Side-chain replacements in a minibinder for a Prevotellaceae rubrerythrin subfamily protein

A helical surface that mixes nonpolar and charged side chains poses a double problem: a binder must shield the former from water without stranding the latter. The target here, a rubrerythrin subfamily protein from Prevotellaceae or possibly one domain of it, presents such a surface. All structures and binding changes are computed for each variant, not measured.

Target sequence: MEKKLYGLTKGTELEKMITAAANAEANGTKQYYALARMAREQQLPEEVSNTLEQMADQESNHAGFYAMLNGTYPEDIYGIMEKAAKGEYAAEKVLAPLAEALRALGSEEGAKQVEEFIRQEIHHGELLEQLIKKYRK

Starting binder: FDVEGAVDGYKEMFLEAKKKKNKKAWKALKKLAREAFSEYIDEDFLEFLEEDVDDVSEEEIKRMLNQLKAFVREKLQ

Structure prediction before any mutation:
């Protein structure tokens, strides 16, 4: 029977290589999403930004796979989700000053984007709680 | 959202303002940090926020922001 994937490389000679792979994929995720936004601002063809976003989606999925192989997160998923939900709700107070600072720099567009992210973070917290309520024994 | 990571970001901003002796940035950072982390600030951190950039060492900045980070970690457990 094949070993399960969770934690397979933790504590082995591969652990550092898998950590490096996860970090490289996470960095690529940030890079491609940023390039997609830059492409839209430069009014490049939509195919450019759409392709870059699809690549970023794939790299974020790759990063998660490597983190699972290394056992980076505990197996108690609902416990992590509870902690994550608290962090999602905390985002408003942490990020609201950034939105105000962007307005002070003269960027109403930047401020509104951060405010939209804040709304999304709160919604993520609600989704996490809904999943916990629905499925946790 | 990674609230602990946000504290690390503020630590770097305070250290940069200290290294450049930038009183304007320091004053703005104190106000922003008080608002952003209001639920996690204890009396020691409030005292730190009353200090001027010239009156605090880099070691004290690291200690106070690391202490804030630890408190955030504890509260979000």
């Amino acid at each position: 029977m094949e070993k399960k994937l969770y934690g397979l490389t933790k504590g082995t000679e591969l652990e550092k290589m898998i950590t490096a792979a996860a970090n490289a994929e996470a960095n690529g995720t940030k890079q491609y999403y940023a390039l997609a936004r830059m492409a839209r601002e430069q009014q490049l063809p939509e195919e450019v930004s759409n392709t870059l976003e699809q690549m970023a989606d794939q790299e974020s999925n790759h990063a998660g796979f490597y983190a699972m192989l290394n056992g980076t997160y505990p197996e108690d998923i609902y416990g992590i989700m509870e902690k994550a939900a608290k962090g999602e709700y905390a985002a408003e107070k942490v990020l609201a000053p950034l939105a105000e600072a962007l307005r002070a720099l003269g960027s109403e567009e930047g401020a509104k984007q951060v405010e939209e992210f804040i709304r999304q973070e709160i919604h993520h917290g609600e989704l996490l709680e809904q999943l916990i309520k629905k499925y946790r024994k | 959202f990674d609230v602990e990571g946000a504290v690390d970001g503020y630590k770097e901003m305070f250290l940069e303002a200290k290294k450049k002796k930038n009183k304007k940035a320091w004053k703005a950072l104190k106000k922003l940090a008080r608002e952003a982390f209001s639920e996690y600030i204890d009396e020691d951190f409030l005292e730190f926020l009353e200090e001027d950039v010239d009156d605090v060492s880099e070691e004290e900045i690291k200690r106070m922001l690391n202490q804030l980070k630890a408190f955030v970690r504890e509260k979000l457990q």

Each trial modifies the reference, meaning the best design so far, and is compared with it. Residues numbered up to 77 are the binder's, and higher numbers are the target's. The starting design has no reliably predicted bound arrangement.

Trial 1 makes the replacement E39V, at a loop glutamate with no assignable contacts. The predicted effect on binding is neutral. Exchanging the charge for a small nonpolar group leaves the binder's placement uncertain.

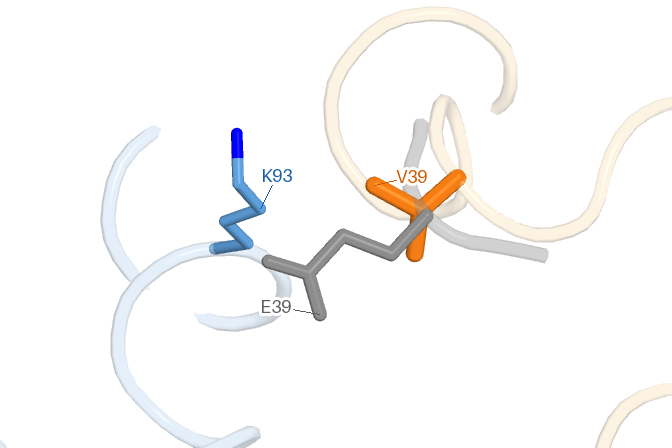
E39V near target K93, with the old side chain gray, the new one orange and target residues blue. Only one of the repeated predictions is pictured each time, with dashes for its possible hydrogen bonds; only those that persist from model to model count as bonds in the text.

Trial 2 combines E35A in helix 2 with E39L, removing glutamates whose partners are undefined. Against the reference, predicted binding is equivalent. The binder still finds no definite position.

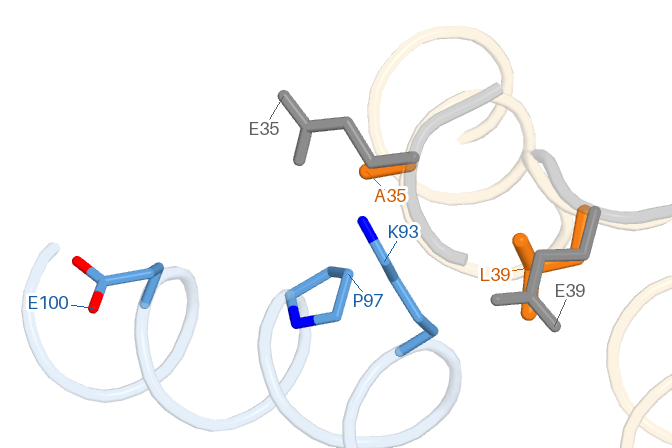
E35A and E39L with target K93, P97 and E100.

Trial 3 introduces L76Y in helix 4, where the leucine has no known partner. The variant seems, by prediction, to bind less strongly than the reference. Neither design docks reliably, so contacts cannot explain the decline.

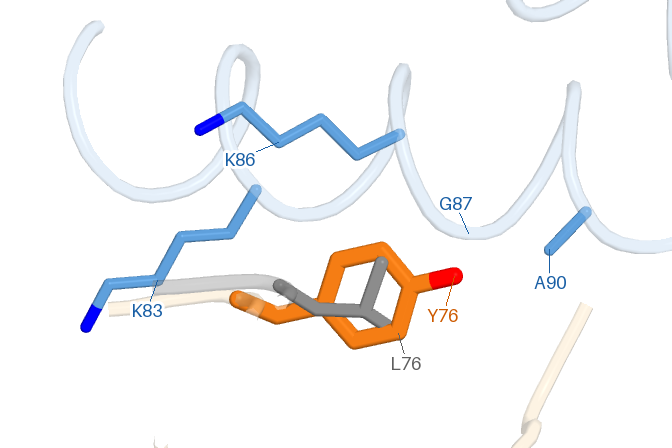
L76Y with target K83, K86, G87 and A90.

Trial 4 applies L32M to a helix 2 leucine, also without assignable contacts. The modelled interaction gains strength, and the variant becomes the reference. The binder now settles on the target with M32 against P97. Methionine's flexible, unbranched chain probably fits the proline ring better than leucine does.

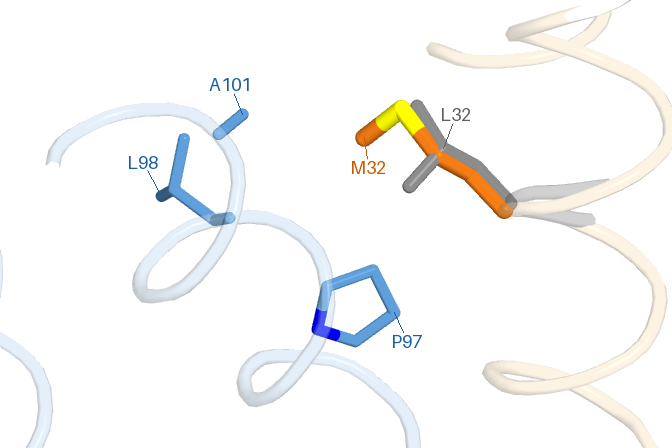
L32M with target P97, L98 and A101.

Trial 5 combines W26F, E39D and L46A. E39 lies against target K93 and forms a salt bridge with it, while W26 and L46 make no lasting contact. The predicted grip tightens, and all three replacements are kept. The shorter D39 preserves both interactions, and F26 and A46 stay off the target, so the source of the gain is unclear.

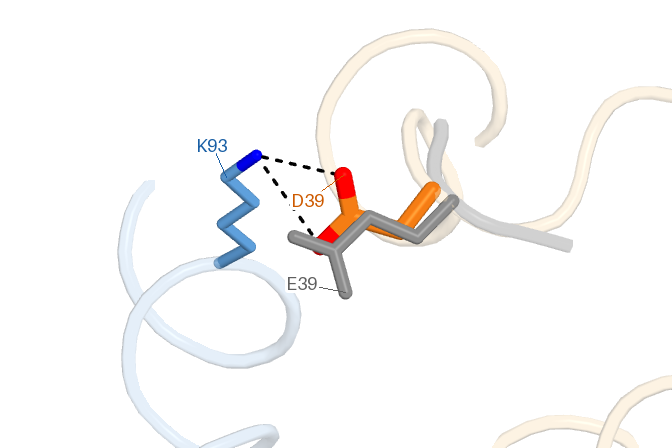
E39D with target K93.

Trial 6 pairs M13A in helix 1 with L65F in helix 4, both outside the interface. Computed affinity goes up, and both are carried forward. Neither new side chain engages the target, so any benefit may come from the binder's own packing.

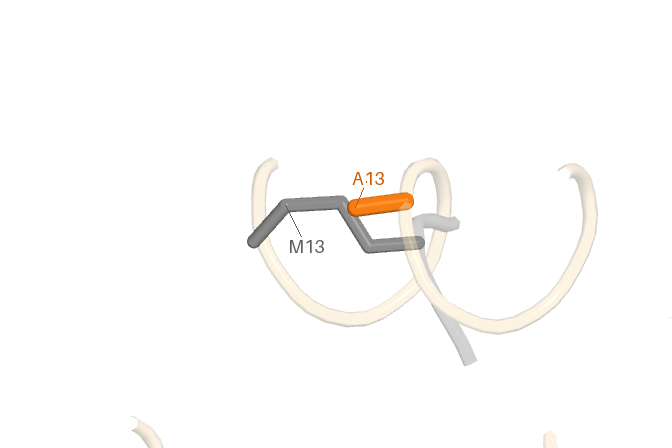
M13A, with no target residue close enough to draw.

Trial 7 makes E35N, F37Y and Q77M. E35 rests on target P97 near the like-charged E100, F37 rests on V94, and Q77 has a backbone hydrogen bond with K86. The predicted effect is strongly negative. N35 only grazes K93 and P97, and M77 grazes K86 without the hydrogen bond. Y37 keeps V94, while binder V3 gains A90 and V94. Weaker contacts at 35 and 77 may outweigh that gain.

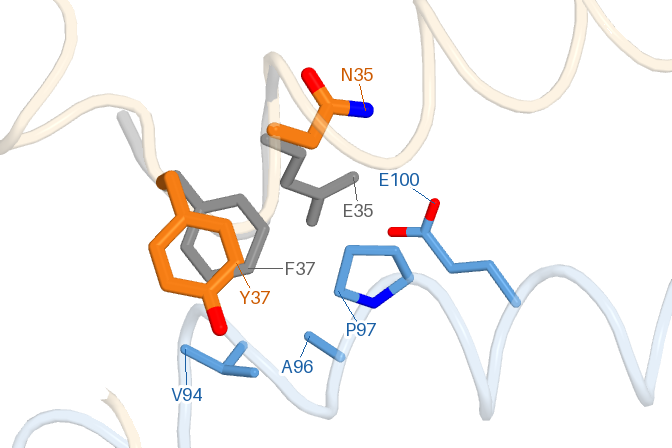
E35N and F37Y with target V94, A96, P97 and E100.

Trial 8 introduces E60T and K62R at helix 4 positions with no steady target partner. Predicted binding is equivalent to that of the reference, which stays. Neither new residue reaches the target, and E35 moves away from target E100 without evident benefit.

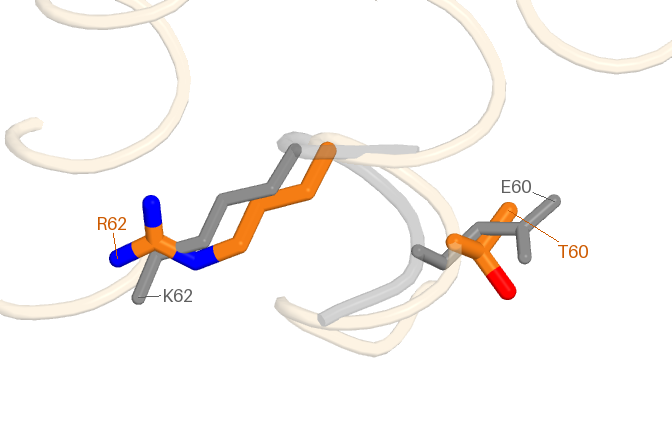
E60T and K62R, with no target residue in drawing range.

Trial 9 combines A6V, at an alanine that brushes target V94, with E35Q, at the glutamate on P97. The variant is expected to bind less strongly than the reference. V6 and V3 now press on V94, A36 gains P97, and Q35 keeps P97 without the charge repulsion. However, F37 loses V94, and binder F1 loses its backbone hydrogen bond to E88. The larger valine may displace these existing contacts.

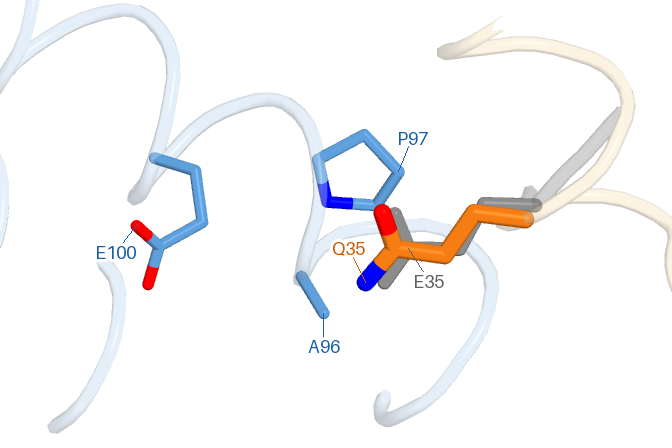
E35Q with target A96, P97 and E100.

Trial 10 applies E16K and K75A, neither at a residue in steady contact with the target. The computed interaction gains strength, and both join the reference. The new residues also stay clear, while E35 leaves target E100. That separation brought no gain in trial 8, so it is a doubtful explanation.

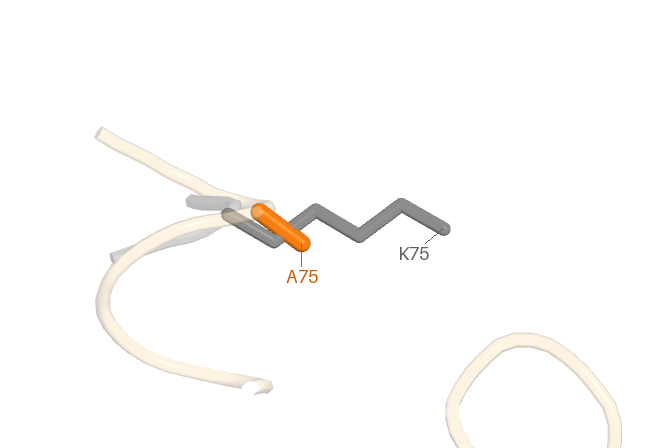
K75A, with no target residue near enough to show.

Trial 11 makes V3K and Q77N. V3 lies against target G87, and Q77 supplies the backbone hydrogen bond to K86. The modelled grip loosens sharply. No reliable bound arrangement remains. A long, charged lysine may be hard to accommodate against glycine, although Q77N could also contribute.

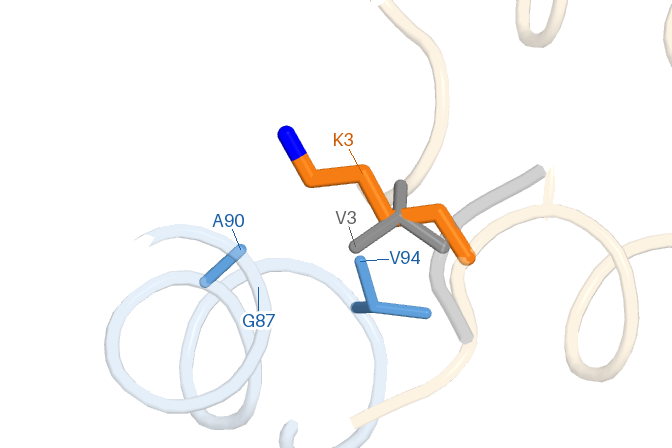
V3K with target G87, A90 and V94.

Trial 12 pairs F1N with A6L. F1 contacts target A91, V94, L95 and E121 and hydrogen-bonds to E88 through the backbone, whereas A6 just reaches V94. Predicted affinity goes down steeply. The binder's placement becomes uncertain, plausibly because asparagine cannot cover the nonpolar patch or because leucine crowds V94.

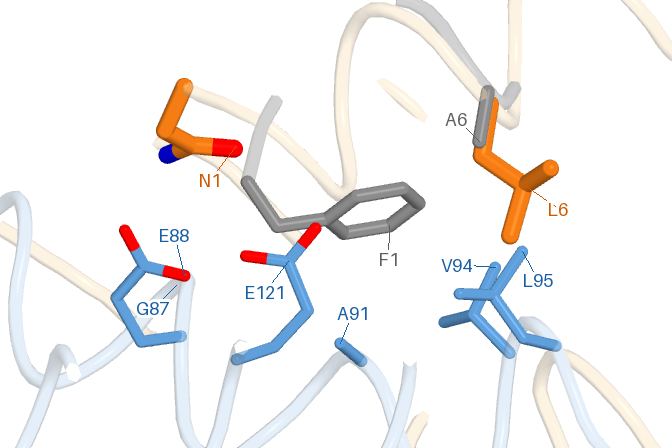
F1N and A6L, laid onto the earlier design's pose, with target G87, E88, A91, V94, L95 and E121.

Trial 13 introduces E35K, at the contact with target P97, and Y40R, at a tyrosine skimming A90. The computed effect on binding is strongly negative. K35 keeps P97 and forms a salt bridge with E100, and R40 still skims A90, but the D39 bridge to K93 disappears. The added positive charges may disturb that pairing, and the new bridge does not appear to compensate.

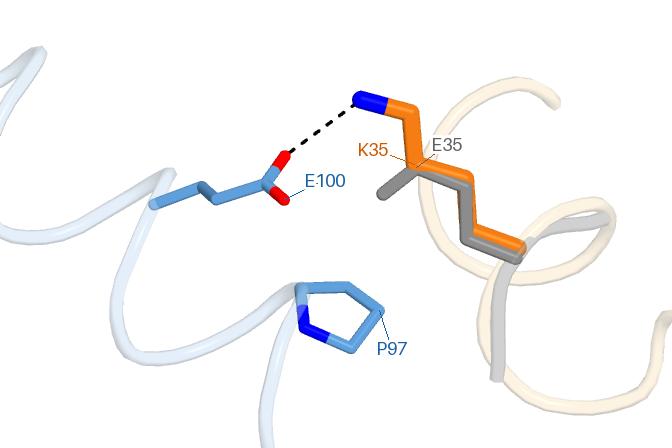
E35K with target P97 and E100.

Trial 14 combines M32F and S38Y. M32 by now lies against both target P97 and A101, and S38 lightly touches K93. Against the reference, predicted binding is much weaker. F32 keeps both partners, Y38 has no steady contact, and E35 returns toward E100. The rigid ring at 32 may fit poorly, though its effect is not isolated.

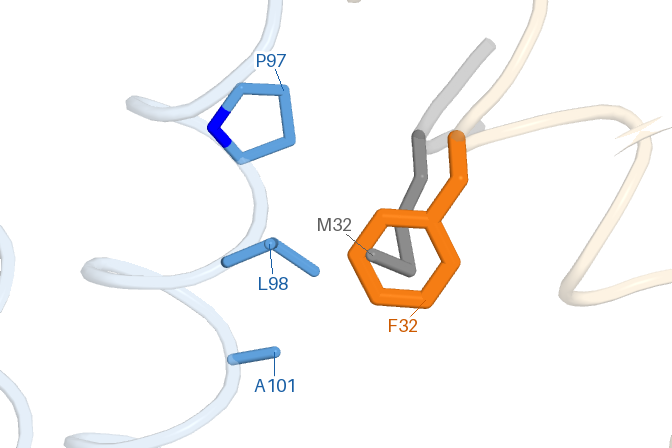
M32F with target P97, L98 and A101.

Trial 15 applies M32F, again at the contact with target P97 and A101, together with A6S at the edge of V94. The variant is predicted to bind far less strongly than the reference. The contacts are essentially unchanged and do not explain the loss. Its recurrence with a different accompanying replacement casts suspicion on F32.

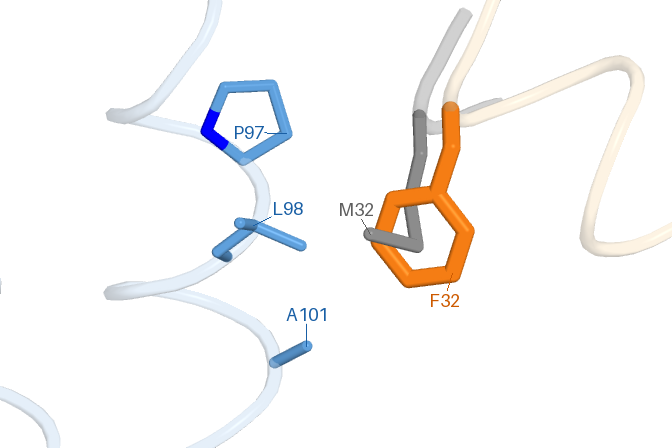
M32F in the A6S variant, with target P97, L98 and A101.

Trial 16 makes M32Q, D39E and L76F, at residues touching target P97 and A101, K93, and K86, respectively. The modelled interaction loses much of its strength. Q32 keeps only P97, E39 retains the salt bridge, and F76 stays on K86. Q77 loses its hydrogen bond, and E35 approaches E100. A polar amide probably suits the P97 and A101 patch poorly, and the larger F76 may dislodge its neighbor.

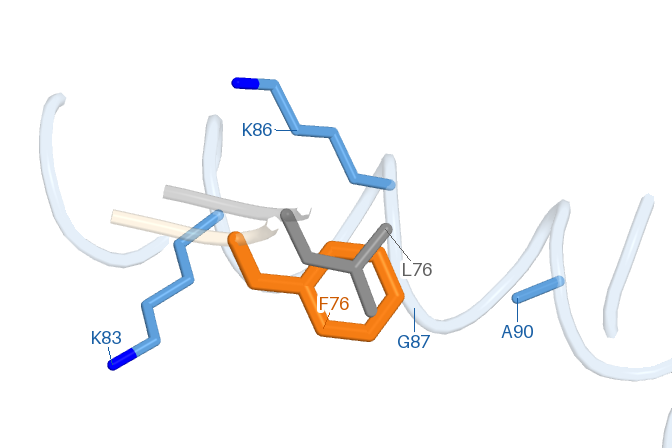
L76F with target K83, K86, G87 and A90.

Trial 17 pairs M32L, restoring the original residue opposite target P97 and A101, with F37Y at the V94 contact. The predicted grip loosens greatly. L32 misses A101, Y37 keeps V94, and V3 again gains A90 and V94. The result agrees with the preference for methionine in trial 4, although the tyrosine hydroxyl may add a cost.

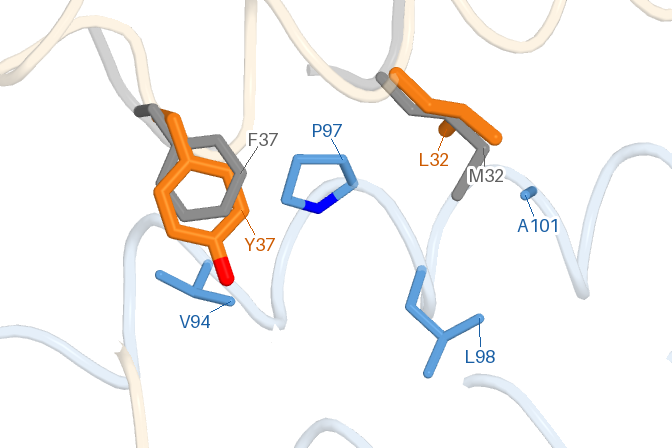
M32L and F37Y with target V94, P97, L98 and A101.

Trial 18 introduces F1L, at the ring covering target A91, V94 and L95, and A36F, at an alanine against V94. Computed affinity falls sharply. The variant has no dependable placement. Both replacements are nonpolar, which suggests a problem of shape: too little side chain at 1, too much at 36, or both.

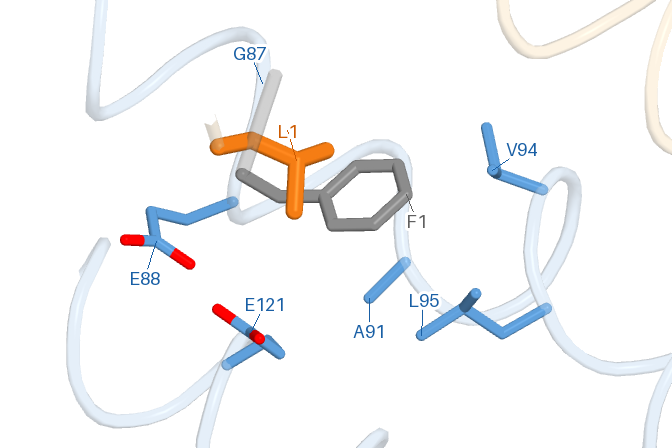
F1L with target G87, E88, A91, V94, L95 and E121.

Trial 19 combines A28L in helix 2 with F71R in helix 4, both lacking steady target contacts. The predicted effect is positive, and both are retained. Neither new residue engages the target, and E35 moves close to E100 again. The contacts do not account for the gain, which may arise within the binder.

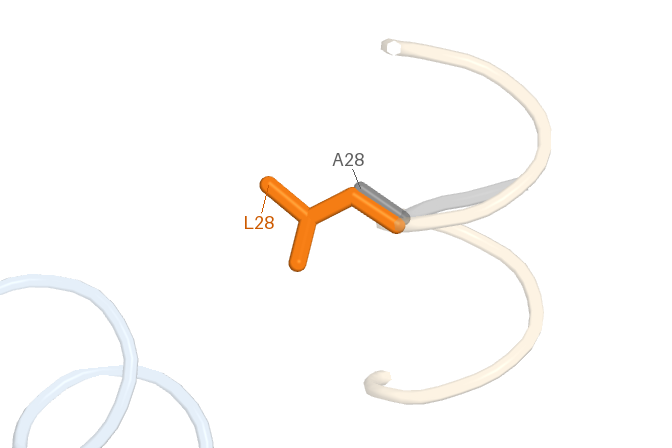
A28L, with no target residue close enough to draw.

This variant is the best overall, with a confidently modelled interface and far stronger predicted binding than the start. It carries M13A, E16K, W26F, A28L, L32M, E39D, L46A, L65F, F71R and K75A.

Final binder: FDVEGAVDGYKEAFLKAKKKKNKKAFKLLKKMAREAFSDYIDEDFAEFLEEDVDDVSEEEIKRMFNQLKARVREALQ

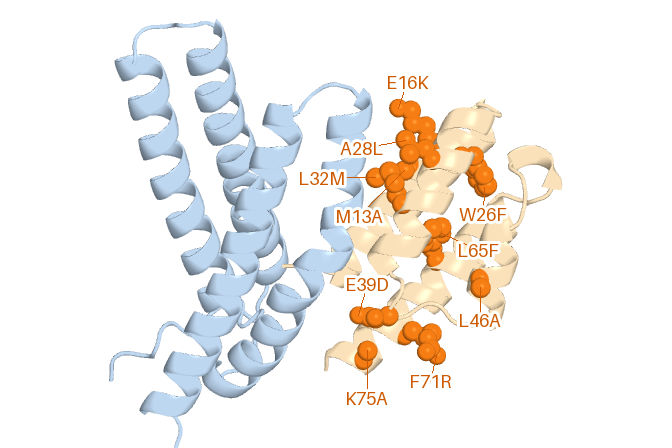
The final complex, with the target pale blue, the binder pale orange and side chains that differ from the start as orange spheres.

The predictions favor closely fitted nonpolar contacts bordered by polar ones. Binder F1 supplies an aromatic ring to target A91, V94, L95 and E121, with a backbone hydrogen bond to E88. Flexible, nonpolar M32 spans P97 and A101 and is the only gain isolated by a single replacement. Small A36 and aromatic F37 cover V94. An acidic residue at 39 pairs with K93, while L76 and Q77 hold K86 through packing and a backbone hydrogen bond. E35 rests on P97, and its proximity to E100 appears tolerated. Several gains also come from positions outside the interface.

The predictions disfavor leucine, phenylalanine or glutamine at 32, replacement of F1 or Q77, tyrosine at 37, added bulk at 6 or 36, and positive charge at 3, 35 or 40. Most of these cautions rest on combined replacements, so the cost of each alone remains uncertain.